Side-chain changes in a nanobody against a PaaI family thioesterase

Target, a bacterial PaaI family thioesterase: MPRMTIADIEALMDRHFPDWRNFSTLEGLTDRELTLRMPFKTQLLRTGGTISGPAMMALADTAAYFMTLALAGPVPGAATANLDIHFLARPRPGDIIATARMLRLGRRLAVSTVELRSDGSEDVVAHATVTYALPSRDAAH

Starting nanobody, numbered sequentially along its chain: QLQLVESGGGLVQAGGSMRLSCAASRNIGSYVMGWHRQAPGKQRELVAKILRIFIYYADSVKGRFTISRDNTKNTVYLQMNSLKVEDTAVYYCAAEDFDDDEEYWGQGTQVTVSS

Modelled complex:
């Protein structure tokens, strides 16, 4: 069972950055998966009219972060140690759905995968592996 | 205990630019990092804050100020452009623990904007 529910994550984000809801909607959480939607906005497009790489990277990082909060609890933040992403297609304008899965949650590291798809499509447009360095809990008391 | 040290303040002409830095004593990835300011005779106000990709700006500074961070240096920056006399204040770096309401504050750096 996750340590934080969708409502818990939403309340934490609402308290600090209520505009987080402009970027994303947290739609699903199980023991194994987190689903995050990035609603379409024209600001997400690159020249040429497809969703930009940087927007997809931001979504992948956010999905992995929320997945980490859900399983590890409201730990003092995870710093991104690595984000490795493969852009497999150029998504048309539309919402992008990220599905994050935790590969490893250790004391000092969390490793997740994130698949990105255009809403309504089964085809993966990007795939990421995201690694977070977790801070030591001993200093937090 | 997280310690925060601001630098970069001083005197600047209206219309000018200035960059403030905040060095943290340890990793800041877990904190909501922010800048606040307090003008003479006024209450301290939030200027900007950042967590990962999420950024907030007060309306009075939108389009003129940019908050950023360098995780490799545990440093947060405030780039202030198109400065106005009303931006004159002591600027404080702050860190807010995401999960327990603890706040950490720097000692502040004075910014004075002359007309």
């Amino acid at each position: 069972m996750p340590r934080m529910t969708i409502a818990d994550i939403e309340a934490l984000m609402d308290r600090h950055f209520p505009d987080w809801r402009n970027f994303s909607t947290l739609e699903g959480l199980t023991d194994r998966e987190l689903t995050l939607r990035m609603p379409f906005k024209t600001q997400l497009l690159r020249t040429g009219g497809t969703i930009s790489g940087p927007a997809m990277m931001a979504l992948a990082d956010t999905a992995a972060y929320f997945m980490t909060l859900a399983l590890a609890g409201p730990v003092p933040g995870a710093a991104t140690a690595n984000l490795d992403i493969h852009f497999l297609a150029r998504p048309r304008p539309g919402d992008i759905i990220a599905t994050a899965r935790m590969l490893r949650l250790g004391r000092r590291l969390a490793v997740s995968t994130v698949e990105l798809r255009s809403d309504g499509s089964e085809d993966v447009v990007a795939h990421a592996t995201v690694t977070y360095a977790l801070p030591s809990r001993d200093a937090a008391h | 205990q997280l310690q925060l040290v601001e630098s970069g303040g001083g005197l600047v002409q209206a219309g000018g630019s200035m960059r403030l830095s905040c060095a943290a004593s340890r990793n800041i990835g877990s904190y909501v990092m922010g800048w606040h300011r307090q003008a003479p005779g006024k209450q301290r106000e939030l200027v900007a804050k950042i967590l990962r990709i999420f950024i907030y700006y007060a309306d009075s500074v939108k389009g003129r100020f940019t908050i950023s961070r360098d995780n490799t240096k545990n440093t947060v920056y405030l780039q202030m452009n198109s400065l106005k006399v009303e931006d004159t204040a002591v600027y404080y770096c702050a860190a807010e623990d995401f999960d327990d309401d603890e706040e950490y504050w720097g000692q502040g750096t004075q910014v004075t904007v002359s007309s």

Every structure here is modelled, and every verdict on binding is a prediction from those models, not a measurement.

(1) The mutant G29L/K49I/I55M ranked far worse than the starting design, which remained the template. In CDR2, Lys49 had hydrogen-bonded to the backbone of target His16 and rested against target Phe17, while binder Gly29 and Ile55 only grazed the surface. The mutant could not be placed reliably on the target. Isoleucine cannot supply lysine's side-chain hydrogen bond, a plausible cost, although none of the changes was tested alone.

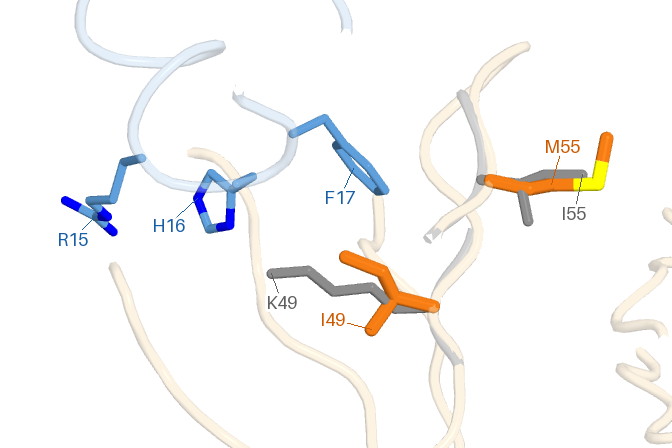
K49I and I55M overlaid on the template's pose, with old side chains gray, new ones orange, and target Arg15, His16 and Phe17 blue. In every panel, a dashed line is a polar contact in that particular model; the text counts only contacts that most of the models share.

(2) G29E/L51M was predicted to boost binding and became the template. In CDR1, Glu29 reached target strand residues Ala79 and Thr80 and hydrogen-bonded to both the backbone and side chain of the threonine. In CDR2, Met51 kept leucine's contact with target Phe17 and added Tyr65. Binder Arg52 lost its own bond to Thr80. A carboxylate suits the strand's amide and hydroxyl donors, which may explain the gain, though methionine could have contributed.

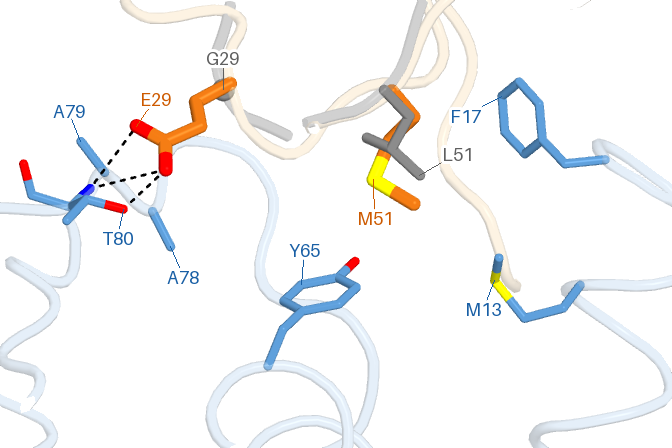
G29E and L51M with target Phe17, Tyr65, Ala79 and Thr80.

(3) I50T/F98N underperformed badly in silico. Phe98 in CDR3 had lain against target Leu12, Met13, His16 and Pro74, whereas Ile50 in CDR2 hardly met the target. No dependable pose emerged. A small polar amide was probably a poor match for this largely nonpolar patch, but an effect of Thr50 could not be excluded.

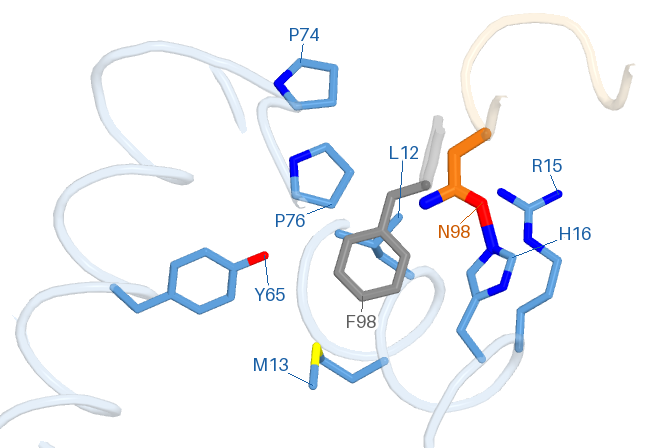
F98N among target Leu12, Met13, His16 and Pro74.

(4) The predicted effect of R26K/F98P was strongly negative. Arg26 in CDR1 had bonded to the backbone of target Ala139, but lysine found no lasting partner. Pro98 contacted target His16 and Pro76, giving up Leu12, Met13 and Pro74. The nanobody shifted, and its Glu29 lost the side-chain bond to target Thr80. Proline's constrained backbone may have reshaped CDR3, with consequences across the interface.

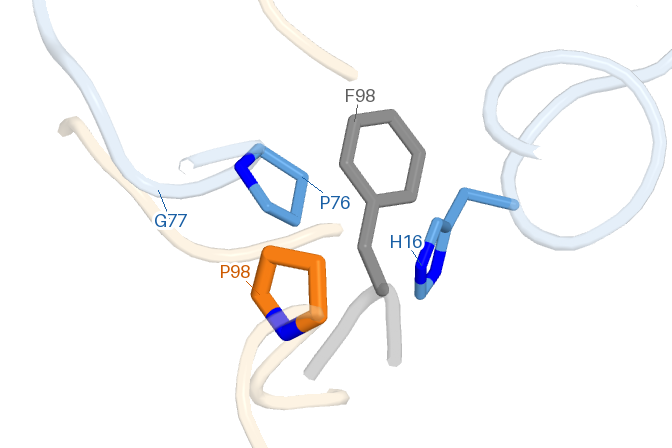
F98P with target His16, Pro76 and Gly77, the old binder overlaid on the new pose.

(5) R52V/F54Y/D99I was predicted to diminish binding sharply. In CDR2, Arg52 had formed a salt bridge with target Asp61 and a hydrogen bond with Tyr132, while Phe54 sat among target Met13, Phe17, Trp20 and Thr62. Asp99 in CDR3 was peripheral. The mutant's placement was uncertain, but valine cannot pair with an acid, and tyrosine may have brought a hydroxyl into a mostly hydrophobic pocket.

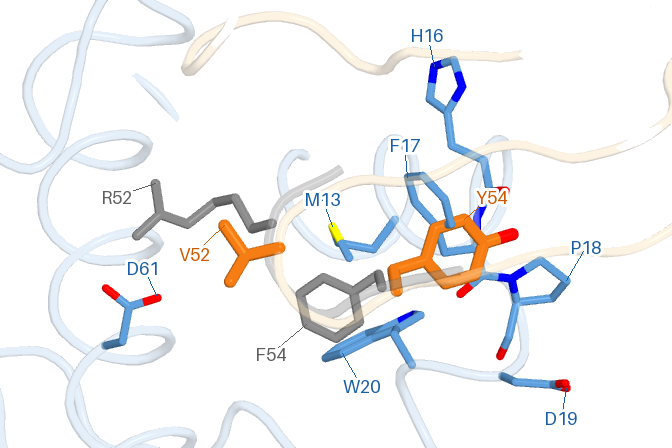
F54Y and R52V overlaid on the template's pose, near target Phe17, Trp20 and Asp61.

(6) Y31F/F98Y/Y104F ranked far below the template and gave no convincing complex. Tyr31 in CDR1 had leaned on target Pro76, and Tyr104 in CDR3 had only brushed target His141. Each change merely added or removed a hydroxyl. Burying one at position 98, beside target Leu12 and Met13, might have been costly, but the contacts did not explain so large a decline.

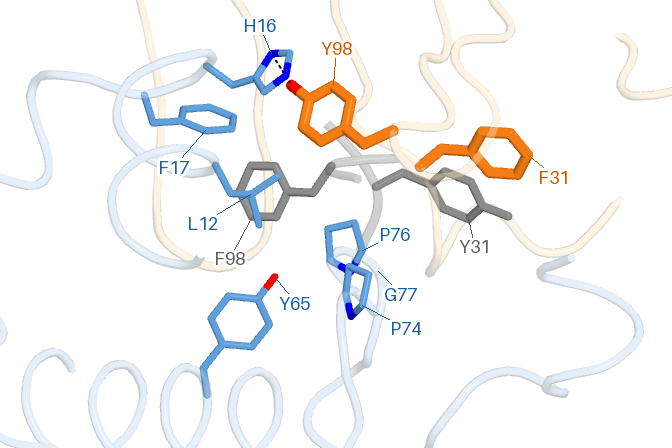
F98Y and Y31F with target Leu12, His16, Pro74 and Pro76.

(7) For I53W/F54W, the predicted effect was large and negative. Binder Ile53 had touched target Phe23, next to the pocket occupied by binder Phe54. With no trustworthy pose to inspect, crowding was the simplest inference: adjacent indoles kept CDR2 hydrophobic but may have needed more room than the site offered.

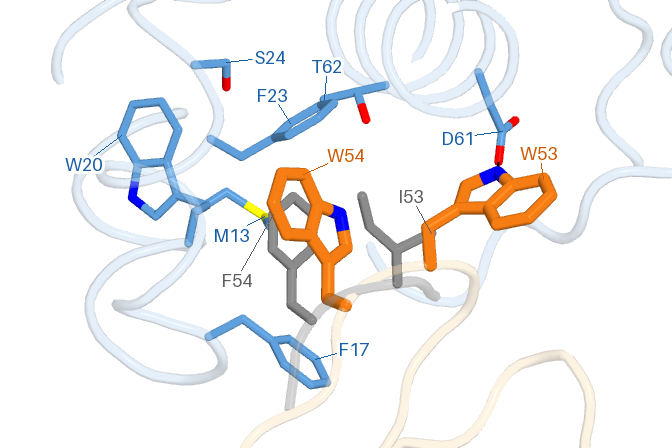
I53W and F54W beside target Phe17, Trp20, Phe23 and Thr62.

(8) M51L/F98L/D99T outperformed the template in silico and replaced it. Leu98 kept contact with target Leu12, His16 and Pro74, exchanged Met13 for Leu69, and hydrogen-bonded through its backbone to target Arg15 and His16. Thr99 settled against target Pro74, while the restored Leu51 touched target Phe17 but not Tyr65. A smaller hydrophobe with an uncharged neighbour may have seated CDR3 more comfortably against the helix, though the credit belonged to the combination.

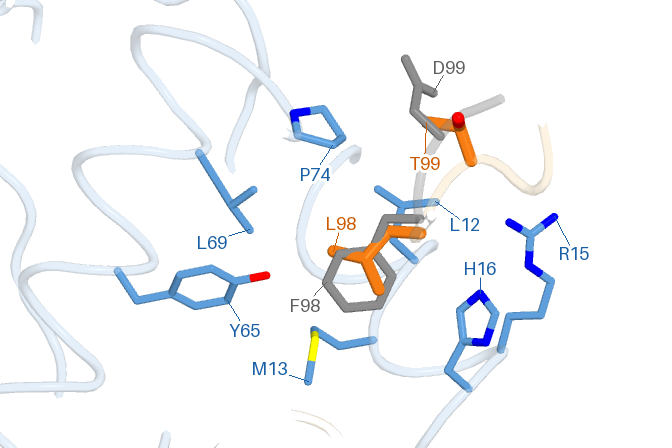
F98L and D99T with target Leu12, Arg15, His16, Leu69 and Pro74.

(9) S30N/F54I ranked much worse, and its binding mode was unresolved. Ser30 in CDR1 had touched target Pro76 and bonded to the backbone of Ala78. The Phe54 ring had been surrounded by target Met13, Phe17, Trp20, Thr62 and Phe66. Branched isoleucine probably filled this aromatic pocket less well, and asparagine may have disturbed serine's close approach to the loop.

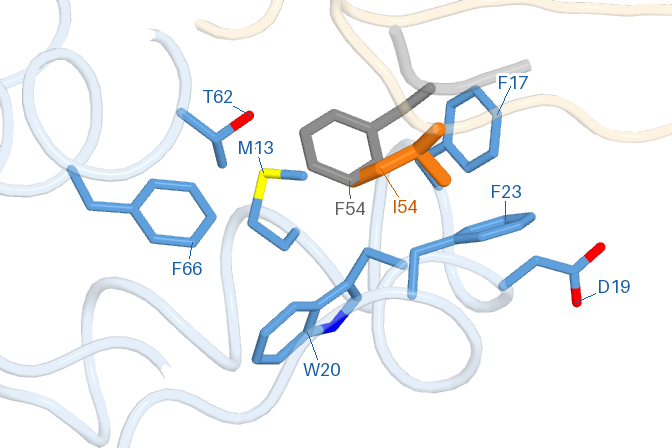
F54I among target Met13, Phe17, Trp20, Thr62 and Phe66.

(10) The predicted effect of I53F/D97L was positive, and this mutant became the template. Where Ile53 had met target Phe23, Phe53 lay against target helix residues Ala58 and Asp61. In CDR3, Leu97 rested on target Pro76, which aspartate had scarcely reached, and Leu98 traded target Leu69 for Met13. Both changes plausibly improved packing, with a broad ring against the helix and a hydrocarbon in place of a charge beside proline.

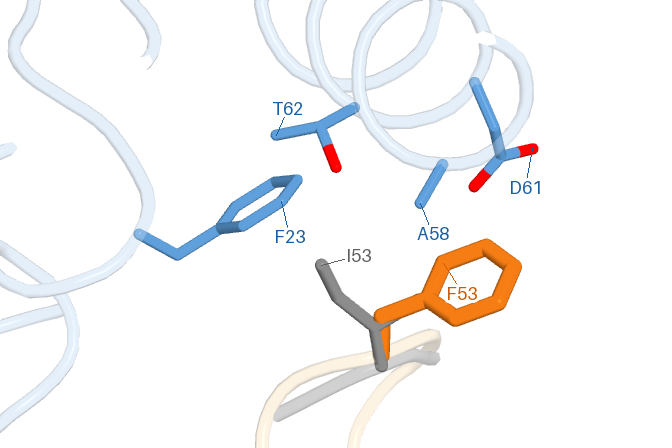
I53F with target Phe23, Ala58, Asp61 and Thr62.

(11) Y31G/F53Y/L97T underperformed in silico by a wide margin. Tyr53 retained the contacts with target Ala58 and Asp61, but Thr97 let go of target Pro76, and Gly31 lost tyrosine's faint touch on the same loop. Binder Leu98 and Thr99 also parted from target Met13 and Pro74, respectively. The pattern suggested a loosened CDR3, although glycine's flexibility or the new hydroxyl could also have mattered.

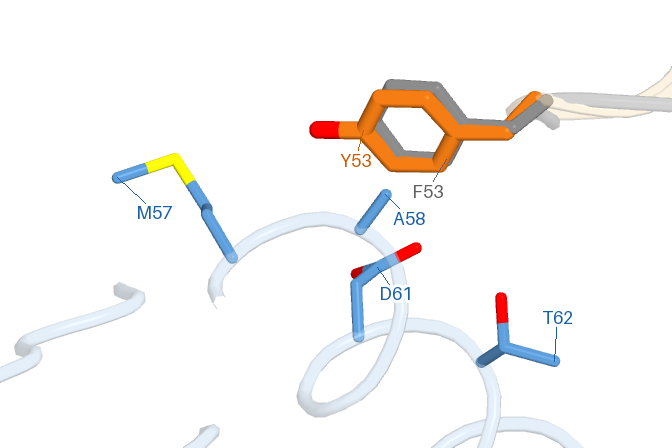
F53Y beside target Met57, Ala58, Asp61 and Thr62.

(12) V32Y/T99L was predicted to diminish binding greatly. Val32 in CDR1 had adjoined target Phe17, and binder Thr99 had contacted target Leu12 and Pro74. Both replacements were larger, so one or both may have overfilled a snug space, but no reliable model was available to show a clash.

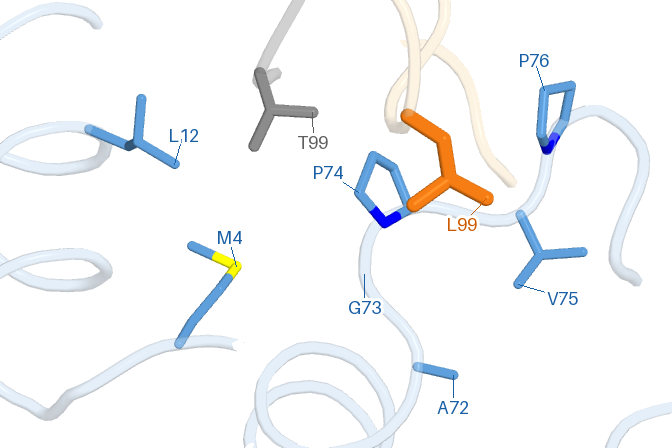
T99L overlaid on the template's pose, near target Leu12, Pro74 and Pro76.

(13) S30T/F54L ranked worse. Leu54 still touched target Phe17 and Phe23 but no longer reached Met13, Trp20, Thr62 or Phe66. Thr30 lay along target Gly77 to Ala79 without serine's hydrogen bonds to the Val75 and Gly77 backbone, and binder Lys49 lost part of its hold on target His16. An underfilled pocket and weaker polar anchoring were both reasonable explanations.

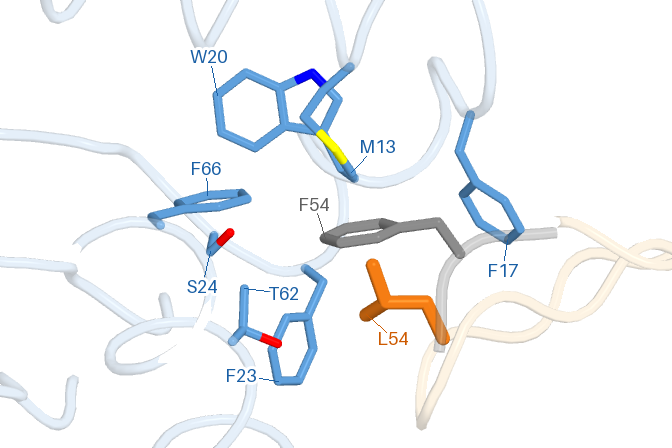
F54L among target Met13, Phe17, Trp20, Phe23 and Phe66.

(14) With K49G/F53V/L98Q, the predicted effect was heavily negative, and no pose could be assigned with confidence. Glycine removed the side chain that had bonded to target His16, and valine offered less surface to target Ala58 and Asp61. Glutamine put an amide where leucine had met target Leu12 and Met13. Any of these could have hurt, the last recalling the polar replacement in mutant 3.

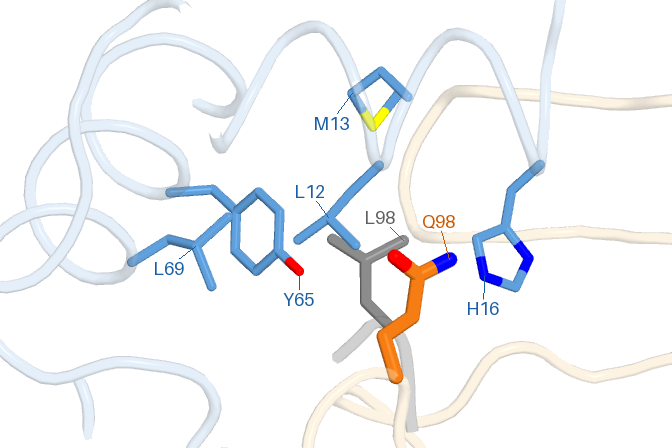
L98Q overlaid on the template's pose, near target Leu12, Met13 and His16.

(15) L51Y/T99A ranked far worse. Tyr51 kept the template's contacts with target Phe17 and Tyr65 and added a hydrogen bond to the latter, while Ala99 retained target Pro74 but lost Leu12. Elsewhere, binder Lys49 lost its bond to the target His16 side chain, and binder Phe54 and Tyr56 separated from target Phe23 and Pro18. The new bond apparently did not repay these scattered losses.

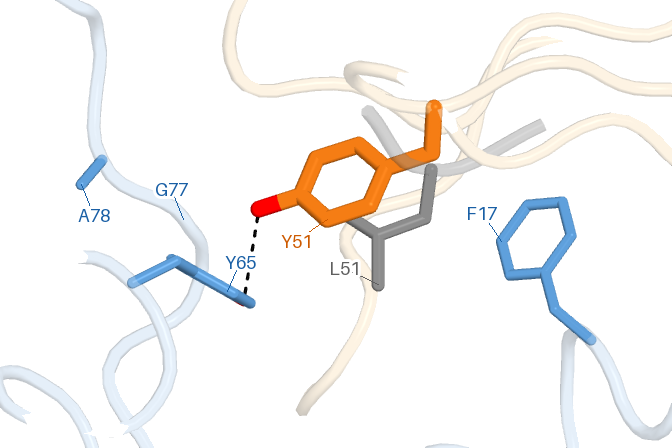
L51Y with target Phe17, Tyr65, Gly77 and Ala78.

(16) In silico, R52G/F53I/L97T underperformed severely. Gly52 had none of arginine's interactions with target Asp61, Tyr65 and Thr80. Ile53 met target Asp61 and Thr62, and Thr97 this time stayed on target Pro76. The nanobody moved, and its Glu29 lost its hydrogen bonds to target Thr80. This suggested that Arg52 helped fix the binder's orientation, although its role was not isolated.

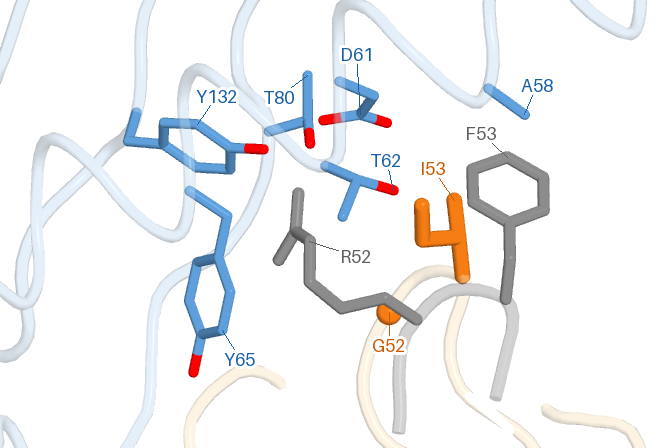
F53I and R52G with target Ala58, Asp61, Tyr65 and Thr80.

(17) V32R/R52M/F54E was predicted to diminish binding steeply, leaving no well-defined complex. Methionine could not preserve the salt bridge to target Asp61. Arg32 brought a charge where valine had touched target Phe17, and Glu54 brought another to the position that had filled the aromatic pocket. Stripping water from those charges would probably have been expensive.

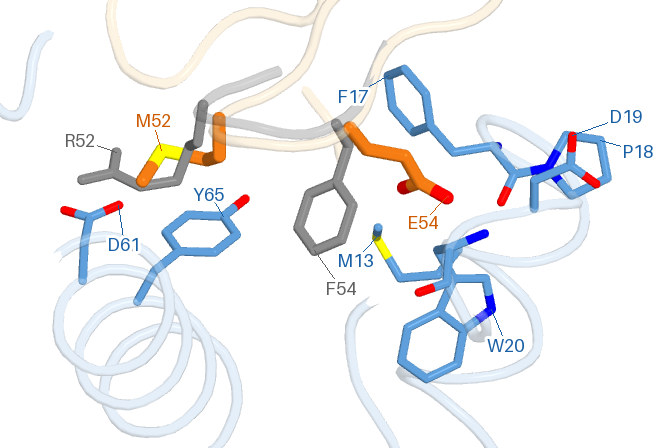
F54E and R52M overlaid on the template's pose, near target Phe17, Trp20, Asp61 and Tyr65.

The best design overall was mutant 10, which carried G29E/I53F/D97L/F98L/D99T relative to the start, ranked far better than it, and had a confidently predicted interface.

Final sequence: QLQLVESGGGLVQAGGSMRLSCAASRNIESYVMGWHRQAPGKQRELVAKILRFFIYYADSVKGRFTISRDNTKNTVYLQMNSLKVEDTAVYYCAAELLTDDEEYWGQGTQVTVSS

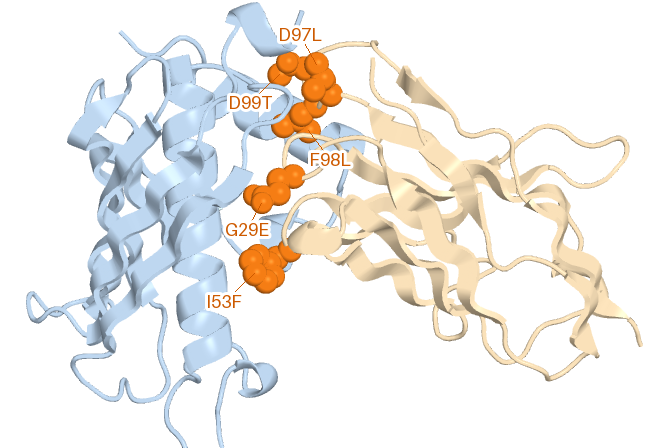
The final complex, with the target pale blue, the binder pale orange, and side chains that differ from the start as orange spheres.

The predictions favored a binder centred on CDR2, with Phe54 in the target pocket formed by Met13, Phe17, Trp20, Phe23, Thr62 and Phe66, Arg52 paired with target Asp61, and Lys49 bonded to target His16. Around this core they favored phenylalanine at 53, leucine or methionine at 51, and a compact valine at 32. In CDR1, Glu29 and Ser30 supplied hydrogen bonds to target Thr80 and the preceding loop. In CDR3, Leu97, Leu98 and Thr99 offered uncharged, moderately sized surfaces to target Leu12, Met13, His16, Pro74 and Pro76.

The predictions disfavored mutants that removed the positive charge at 49 or 52, put a polar residue or proline at 98, or replaced Phe54 with anything tried, whether smaller, larger or more polar. Mutants with tyrosine at 32, 51 or 53 also ranked poorly. Because the changes always came in groups, these preferences were best supported where they recurred, at binder positions 52, 54 and 98.